# A nanobody against a sigma-70 region 2 domain

A tryptophan on one of the target's helices is the landmark of this site, with other aromatic residues, lysines and arginines around it. The target is a bacterial RNA polymerase sigma-70 region 2 domain-containing protein, and the binder is a 123-residue nanobody. All structures and binding outcomes here were computed, and none was measured.

Target: MFESYNEIAQKYKKPALKYERSLISLAKKGKKSARDELLYYQIGFLLYRVKNILYPSVLKYYGEDILQECFDLALKKIDTYNLRYRDKKGNLKPVYFRSYIWKGITGVIVSSIKKRKEILFSELSDNYENTI

Starting binder: QVQLVESGGGLVQAGGSLRLSCAASGATFQIDQVTWFRQAPGKEREFVAAVESFDGETTYLPSVKGRFTISRDNAKNTVYLQMSSLKPEDTAVYYCGGTSLLDSTDPDDYDYWGQGTQVTVSS

Co-folded model of the target and the binder:
């Protein structure tokens, strides 16, 4: 199912934080190669989250679609990542990109479970929905 | 909600060993990293060791590296701290904390805490 992604995940393991942040800086400036490389470093993490949160039937039928939704969120989060973020003590607080997007990724996956279950139920029963 | 419960503390002679456990329950997928901290009387809470859920990477306070081993049992949702060659300066209350921030050693980054378990190393 995810064979090409698995190859990328093996090649693009967690980078040095300083290097990842340089990719984020370049991606914010519109450099497409930096954006793509940054995303490649997230693939292993995204696969892990999708596989561990989705139950087998949703994973089998919708896993790639849900993974794409995770990529879409990650791309949007590049713009909001703050390279100058400071903690409450005023110290610069660099974090890995996956730590920054973690809660948003969880939200996408959980929401997709609900959406996919509603679609499957509607298709099987042919009853018009009790929910939207 | 995530609950963390430490156990395994006690009194031990210098040179001895203890194994601490941090049992997690609830929505444990909200945690990427489980970390042991310790706090001796009159001191600030100090990072000891961490393990990540995703790739199993471990990080240690330099003064405990080689003596302490952190490990994870995913089937039990439990993180262990095996402590050996214990010294009187290891005496502290040991806390486990949970966070979604990788490589953080700052207690303020931790969203979930256990109640602590006392470790006392006698000379």
């Amino acid at each position: 199912m995810f064979e090409s992604y698995n190859e990328i995940a093996q090649k693009y393991k967690k980078p040095a934080l300083k290097y990842e942040r340089s990719l984020i800086s370049l991606a914010k400036k519109g450099k497409k190669s930096a954006r793509d490389e940054l995303l490649y470093y997230q693939i292993g993490f995204l696969l892990y989250r999708v596989k561990n949160i989705l139950y087998p039937s949703v994973l089998k039928y919708y896993g790639e679609d849900i993974l794409q939704e995770c990529f879409d969120l990650a791309l949007k989060k590049i713009d909001t990542y703050n390279l100058r973020y400071r903690d409450k003590k005023g110290n610069l607080k660099p974090v890995y990109f996956r730590s920054y997007i973690w809660k948003g990724i969880t939200g996408v996956i959980v929401s997709s479970i609900k959406k996919r279950k509603e679609i499957l139920f509607s298709e099987l029963s042919d009853n018009y929905e009790n929910t939207i | 909600q995530v609950q963390l419960v430490e156990s395994g503390g006690g009194l031990v002679q210098a040179g001895g060993s203890l194994r601490l456990s941090c049992a997690a329950s609830g929505a444990t997928f909200q945690i990427d990293q489980v970390t042991w901290f310790r706090q001796a009387p009159g001191k600030e809470r100090e990072f000891v060791a961490a393990v990540e859920s995703f790739d199993g990477e471990t990080t240690y306070l330099p003064s405990v590296k080689g003596r302490f081993t952190i490990s994870r049992d995913n089937a039990k949702n439990t993180v262990y701290l095996q402590m050996s060659s214990l010294k009187p300066e290891d005496t502290a209350v040991y806390y486990c904390g949970g966070t979604s921030l990788l490589d953080s050693t700052d207690p303020d980054d931790y969203d979930y805490w256990g109640q602590g378990t006392q470790v006392t190393v006698s000379s």

Residues are numbered sequentially along each chain, not by an antibody scheme. Each step edited the running best and was compared with it.

## Contacts of CDR3 and CDR1

The first step was D109Q. The binder's Asp109, in CDR3, formed a salt bridge with Lys93 in a target loop. With this edit, the binder was predicted to bind worse, and the starting design stayed. Gln109 could not be placed reliably. Glutamine can form hydrogen bonds but has no charge, so the loss probably reflected weaker attraction to the lysine.

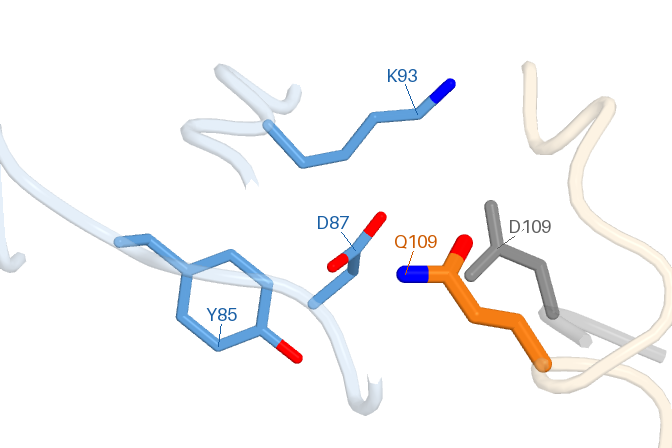
D109Q near target Tyr85, Asp87 and Lys93, with the old side chain gray, the new one orange and target residues blue. Each close-up shows one of several predicted models, with close polar atoms joined by dashes; the text goes by what most predictions agree on, which may be fewer bonds.

Next came F29H+D109L. The binder's Phe29, in CDR1, rested against target Thr106 and made a backbone hydrogen bond to target Arg49, while Asp109 paired with target Lys93. The prediction flagged a possible large loss of affinity, and both edits were dropped. The positions of both new residues were uncertain. Histidine is more polar than phenylalanine, and leucine cannot form a salt bridge, so either could have contributed.

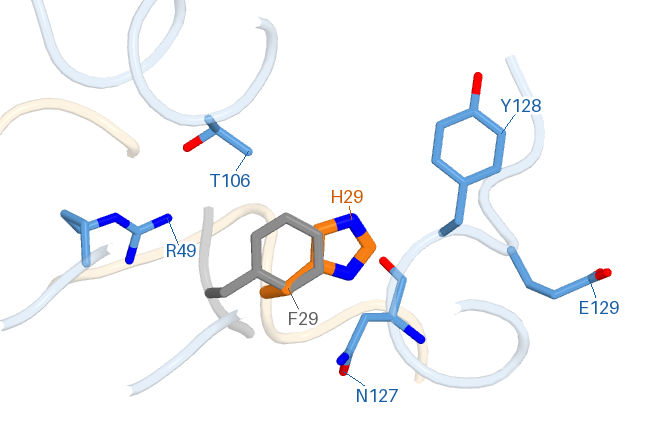
F29H with nearby target residues, including Arg49 and Thr106.

## Around target Lys14

E57S+L102V changed two loops. The binder's Glu57, in CDR2, formed a salt bridge with target Lys14. Its Leu102, in CDR3, lay against target Tyr96 and Arg98 and made a backbone hydrogen bond to target Ser99. The pair had essentially no predicted effect and was not kept.

Ser57 only grazed Lys14, while Val102 retained leucine's contacts and also touched that lysine. The binder's Glu52 gained a salt bridge with target Arg98, and its Ser53 lost a backbone hydrogen bond to target Tyr48. These gains and losses may have balanced.

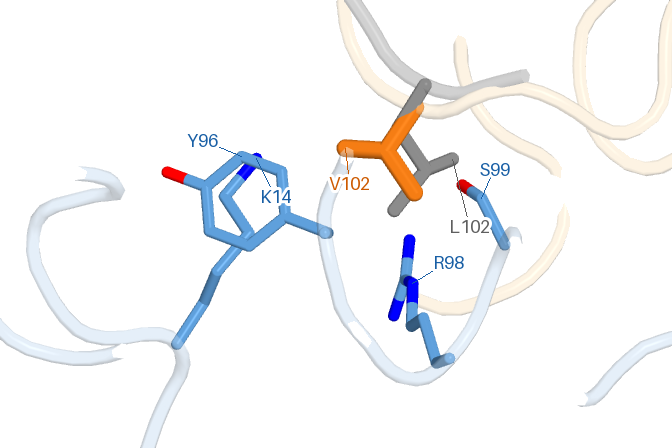
L102V beside target Lys14, Tyr96, Arg98 and Ser99.

E52D shortened the binder's Glu52, another CDR2 acid paired with target Lys14. The variant was modelled as binding less tightly than the running best and was set aside. Asp52 had no dependable placement. Since the charge was unchanged, reach or local fit may have mattered, though the structure could not settle this.

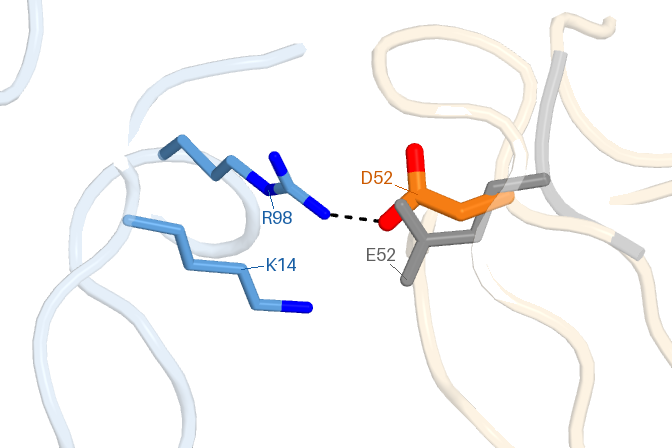
E52D near target Lys14 and Arg98.

## CDR1 and target Trp102

The following step was D32Q+L101I. The binder's Asp32, in CDR1, lightly touched target Phe45 and Trp102, the landmark tryptophan. Its Leu101, in CDR3, brushed target Lys93, Val95 and Ser99. With both edits, predicted engagement was greatly enhanced, and this design became the running best.

Gln32 settled against target Arg98 and Trp102, while Ile101 stayed in slight contact with Val95 and Ser99. The binder's Gln30 traded its packing against Trp102 for a backbone hydrogen bond to it. A longer, neutral amide plausibly suits an aromatic surface better than a short carboxylate, which is costly to strip of water. Neither edit was tried alone, however, so the gain belonged to the pair.

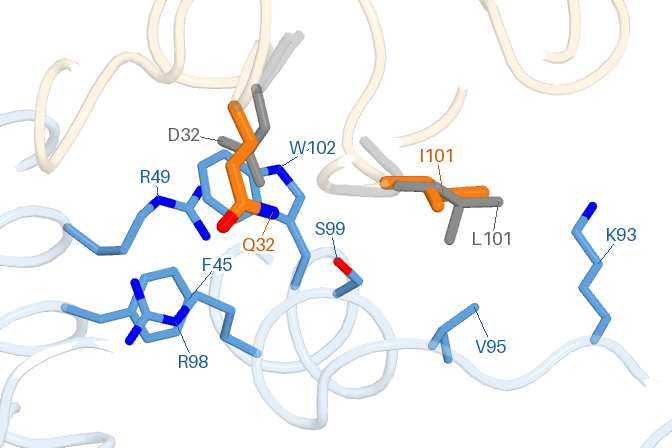
D32Q+L101I among target residues including Phe45, Val95, Arg98, Ser99 and Trp102.

G26V added a branched side chain at the binder's Gly26, a CDR1 residue with no consistent target contact. Predicted affinity held, and the edit was not retained. Val26 made no lasting contact either, which suggested that this position lay outside the binding surface.

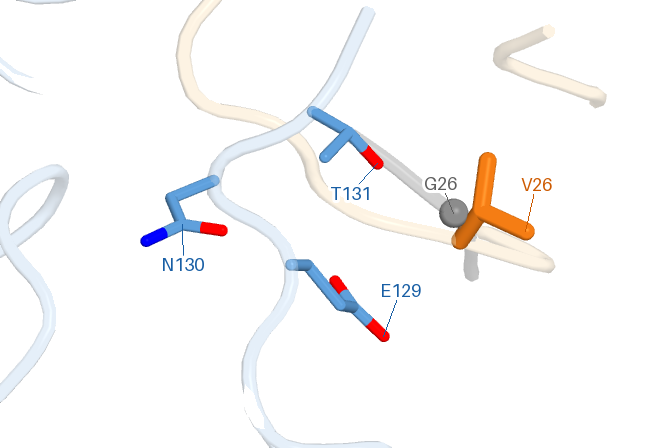
G26V with target Glu129, Asn130 and Thr131.

Q30R replaced the binder's Gln30, whose backbone was hydrogen-bonded to target Trp102. With arginine there, the binder was expected to bind better, and the edit was carried forward. Arg30 kept the hydrogen bond and also lay against target Thr106. In CDR3, the binder's Asp111 gained a salt bridge with target Lys103. Arginine's long hydrocarbon stem may have supplied extra packing, and the new ion pair may also have helped.

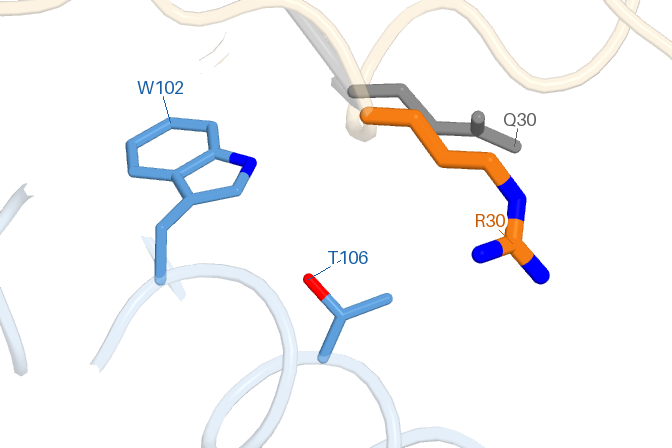
Q30R beside target Trp102 and Thr106.

## The charged rim

D55K+I101A reversed one charge and trimmed one side chain. The binder's Asp55, in CDR2, formed a salt bridge with target Arg98, and its Ile101 lightly touched target Val95 and Ser99. The computed result pointed to a possible large affinity loss, so the running best was unchanged. Neither new residue could be located with confidence. Lysine may have been repelled by target Lys13, Lys14 and Arg98, and alanine may have left the CDR3 loop less well supported. The step could not separate these effects.

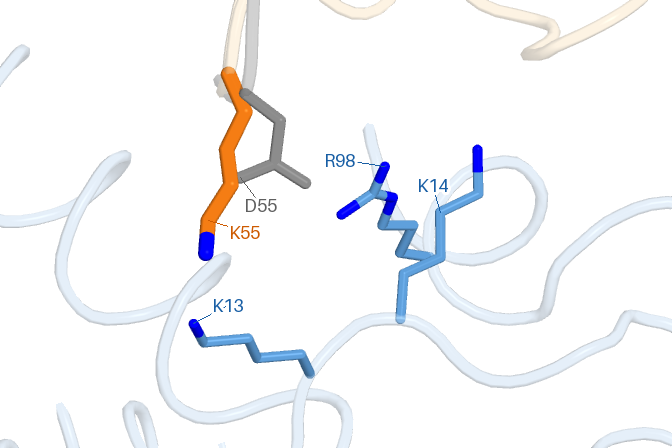
D55K near target Lys13, Lys14 and Arg98.

D109H returned to the binder's Asp109 and its salt bridge with target Lys93. The edit was predicted to be strongly unfavorable and was discarded. His109 found no stable partner on the target. The binder's Arg30 also lost contact with target Thr106, and its Glu52 lost the salt bridge with target Lys14. Glutamine, leucine (in a pair) and histidine had now all accompanied predicted losses here, suggesting that the negative charge mattered.

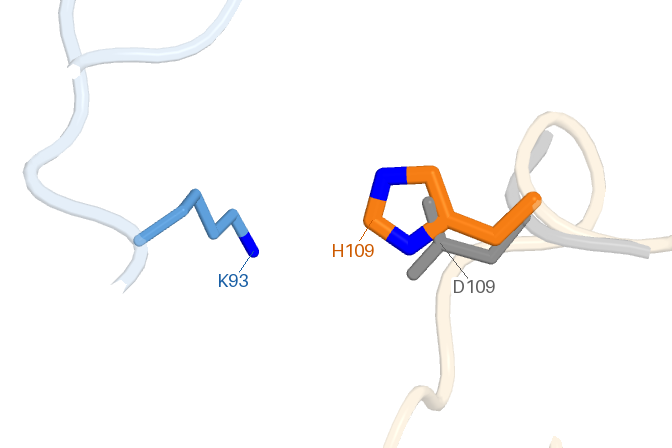
D109H with target Lys93.

D55E lengthened the binder's Asp55, the salt-bridge partner of target Arg98. This complex was predicted to hold together more tightly than the running best, which it replaced. Yet Glu55 gave up that bridge and merely brushed target Lys13, and the binder's Glu52 lost its bridge to target Lys14. The contacts did not explain the gain. Taken with the earlier lysine variant, it hinted that an acid suited this basic neighborhood even without a fixed partner.

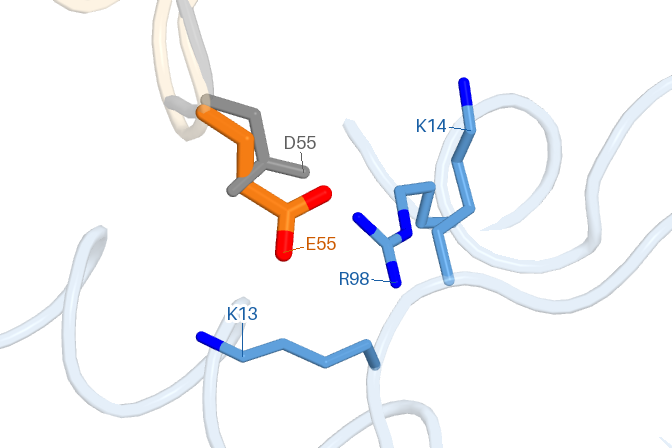
D55E near target Lys13, Lys14 and Arg98.

D106S removed the charge of the binder's Asp106, a CDR3 residue close to the like-charged target Asp87. Engagement was expected to be preserved at about the same level, and the edit was not adopted. Ser106 made no persistent target contact. Any repulsion had perhaps been weak, screened by water or offset by target Lys89 and Lys93.

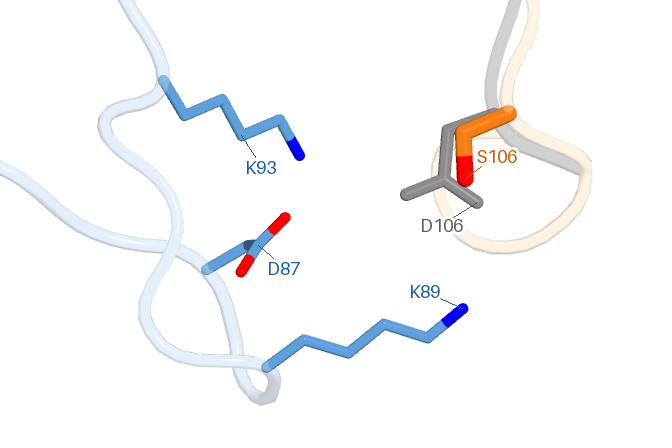
D106S near target Asp87, Lys89 and Lys93.

## The helical face and its neighbors

F54P changed the binder's Phe54, a CDR2 residue nestled against target Gly44, Phe45 and Tyr48. As a result, predicted affinity fell sharply, and phenylalanine stayed. Pro54 still touched the two aromatic residues but no longer reached Gly44. The binder gained contacts elsewhere: Ser53 leaned on target Tyr48, Glu55 hydrogen-bonded to the backbone of target Lys14, and Asp103 formed a salt bridge with that lysine.

These additions did not compensate. A glycine leaves room on a helix surface that a large ring can fill, and proline was probably too small to do so. It may also have constrained the loop unfavorably.

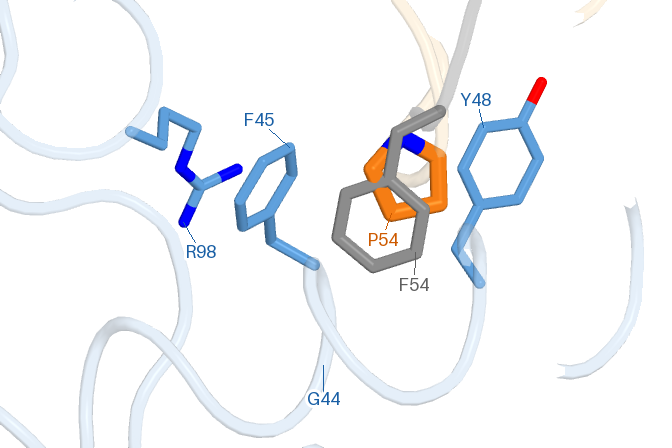
F54P with target Gly44, Phe45, Tyr48 and Arg98.

E57S+L102A revisited the binder's Glu57, paired with target Lys14, and its Leu102, which touched target Tyr96 and Arg98 and hydrogen-bonded to target Ser99. The variant was predicted to bind about equally well and was not kept.

Ser57 made no regular contact, and Ala102 retained only the backbone bond to Ser99. Meanwhile the binder's Phe54 reached target Arg98, and its Asp103 paired with target Lys14. Neither original side chain seemed essential, perhaps because other binder residues could take over their partners.

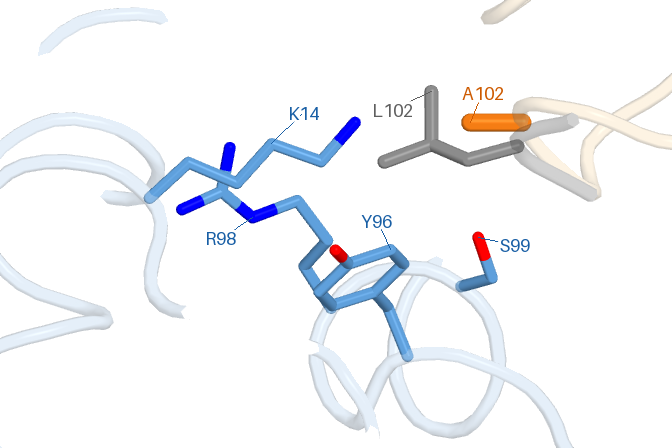
L102A beside target Lys14, Tyr96, Arg98 and Ser99.

S53R enlarged the binder's Ser53, a CDR2 residue hydrogen-bonded to target Tyr48. The prediction signalled a possible affinity loss, and serine was retained. Arg53 only skimmed Tyr48, although the binder's Asp103 gained a salt bridge with target Lys14. The long cationic side chain probably could not reproduce serine's short-range bond, and it may have been unwelcome on a basic surface.

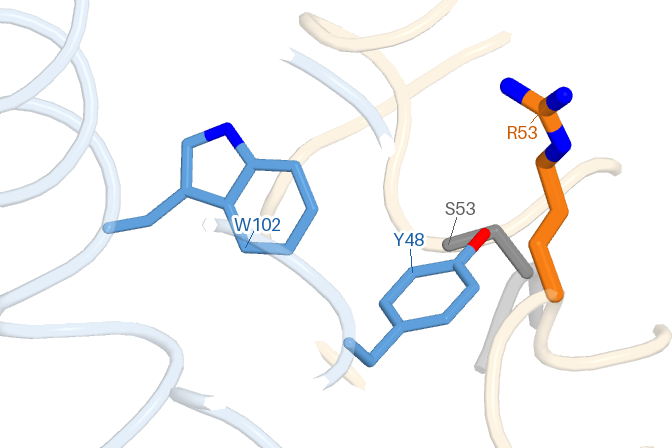
S53R near target Tyr48 and Trp102.

F29G removed the side chain of the binder's Phe29, which by then lay across target Ile53, Thr106 and Val110 and kept its backbone bond to target Arg49. The edit was computed to be highly unfavorable and was rejected.

Gly29 made only glancing contact with target Arg49 and Trp102. The binder's Ser53 switched to a backbone hydrogen bond with target Tyr48, while its Leu102 and Asp103 gained contacts with target Lys14. The likely cost was an uncovered hydrophobic patch, perhaps with a more flexible CDR1. The earlier loss with F29H+D109L was consistent with a need for a nonpolar ring here.

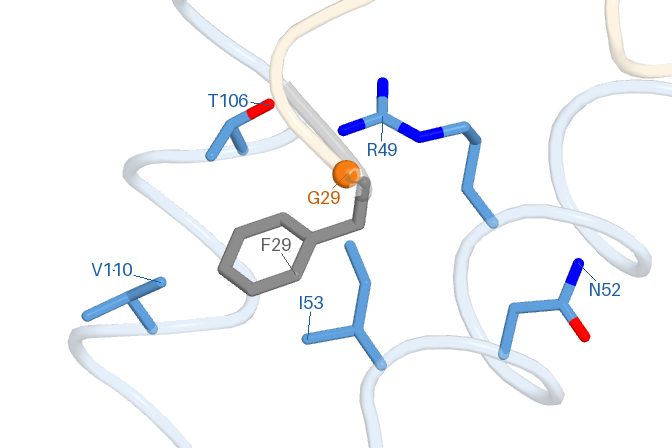
F29G with target Arg49, Asn52, Ile53, Thr106 and Val110.

## The whole interface

The best design overall carried Q30R+D32Q+D55E+L101I. It was predicted to bind far better than the starting design, with a confidently modelled interface.

Final binder: QVQLVESGGGLVQAGGSLRLSCAASGATFRIQQVTWFRQAPGKEREFVAAVESFEGETTYLPSVKGRFTISRDNAKNTVYLQMSSLKPEDTAVYYCGGTSILDSTDPDDYDYWGQGTQVTVSS

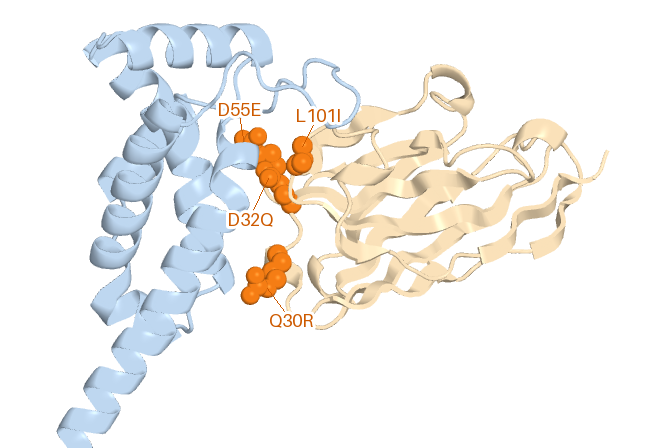
The final complex, with the target pale blue, the binder pale orange and the side chains that differ from the start as orange spheres.

The predictions favored two aromatic anchors on the binder: Phe29 over target Ile53, Thr106 and Val110, and Phe54 against target Gly44, Phe45 and Tyr48. Around target Trp102, they favored the long Arg30 and the neutral Gln32, the latter tested only together with Ile101. The small, polar Ser53 suited target Tyr48.

Toward the target's basic loops, the predictions favored acids on the binder: Asp109 facing Lys93, and glutamate over aspartate at positions 52 and 55. Binder positions 26 and 106 tolerated the edits tried, as did 57 and 102 when changed together. The changes to avoid, by these predictions, were shrinking either aromatic anchor, removing the charge at 109, placing arginine at 53, and combining lysine at 55 with alanine at 101.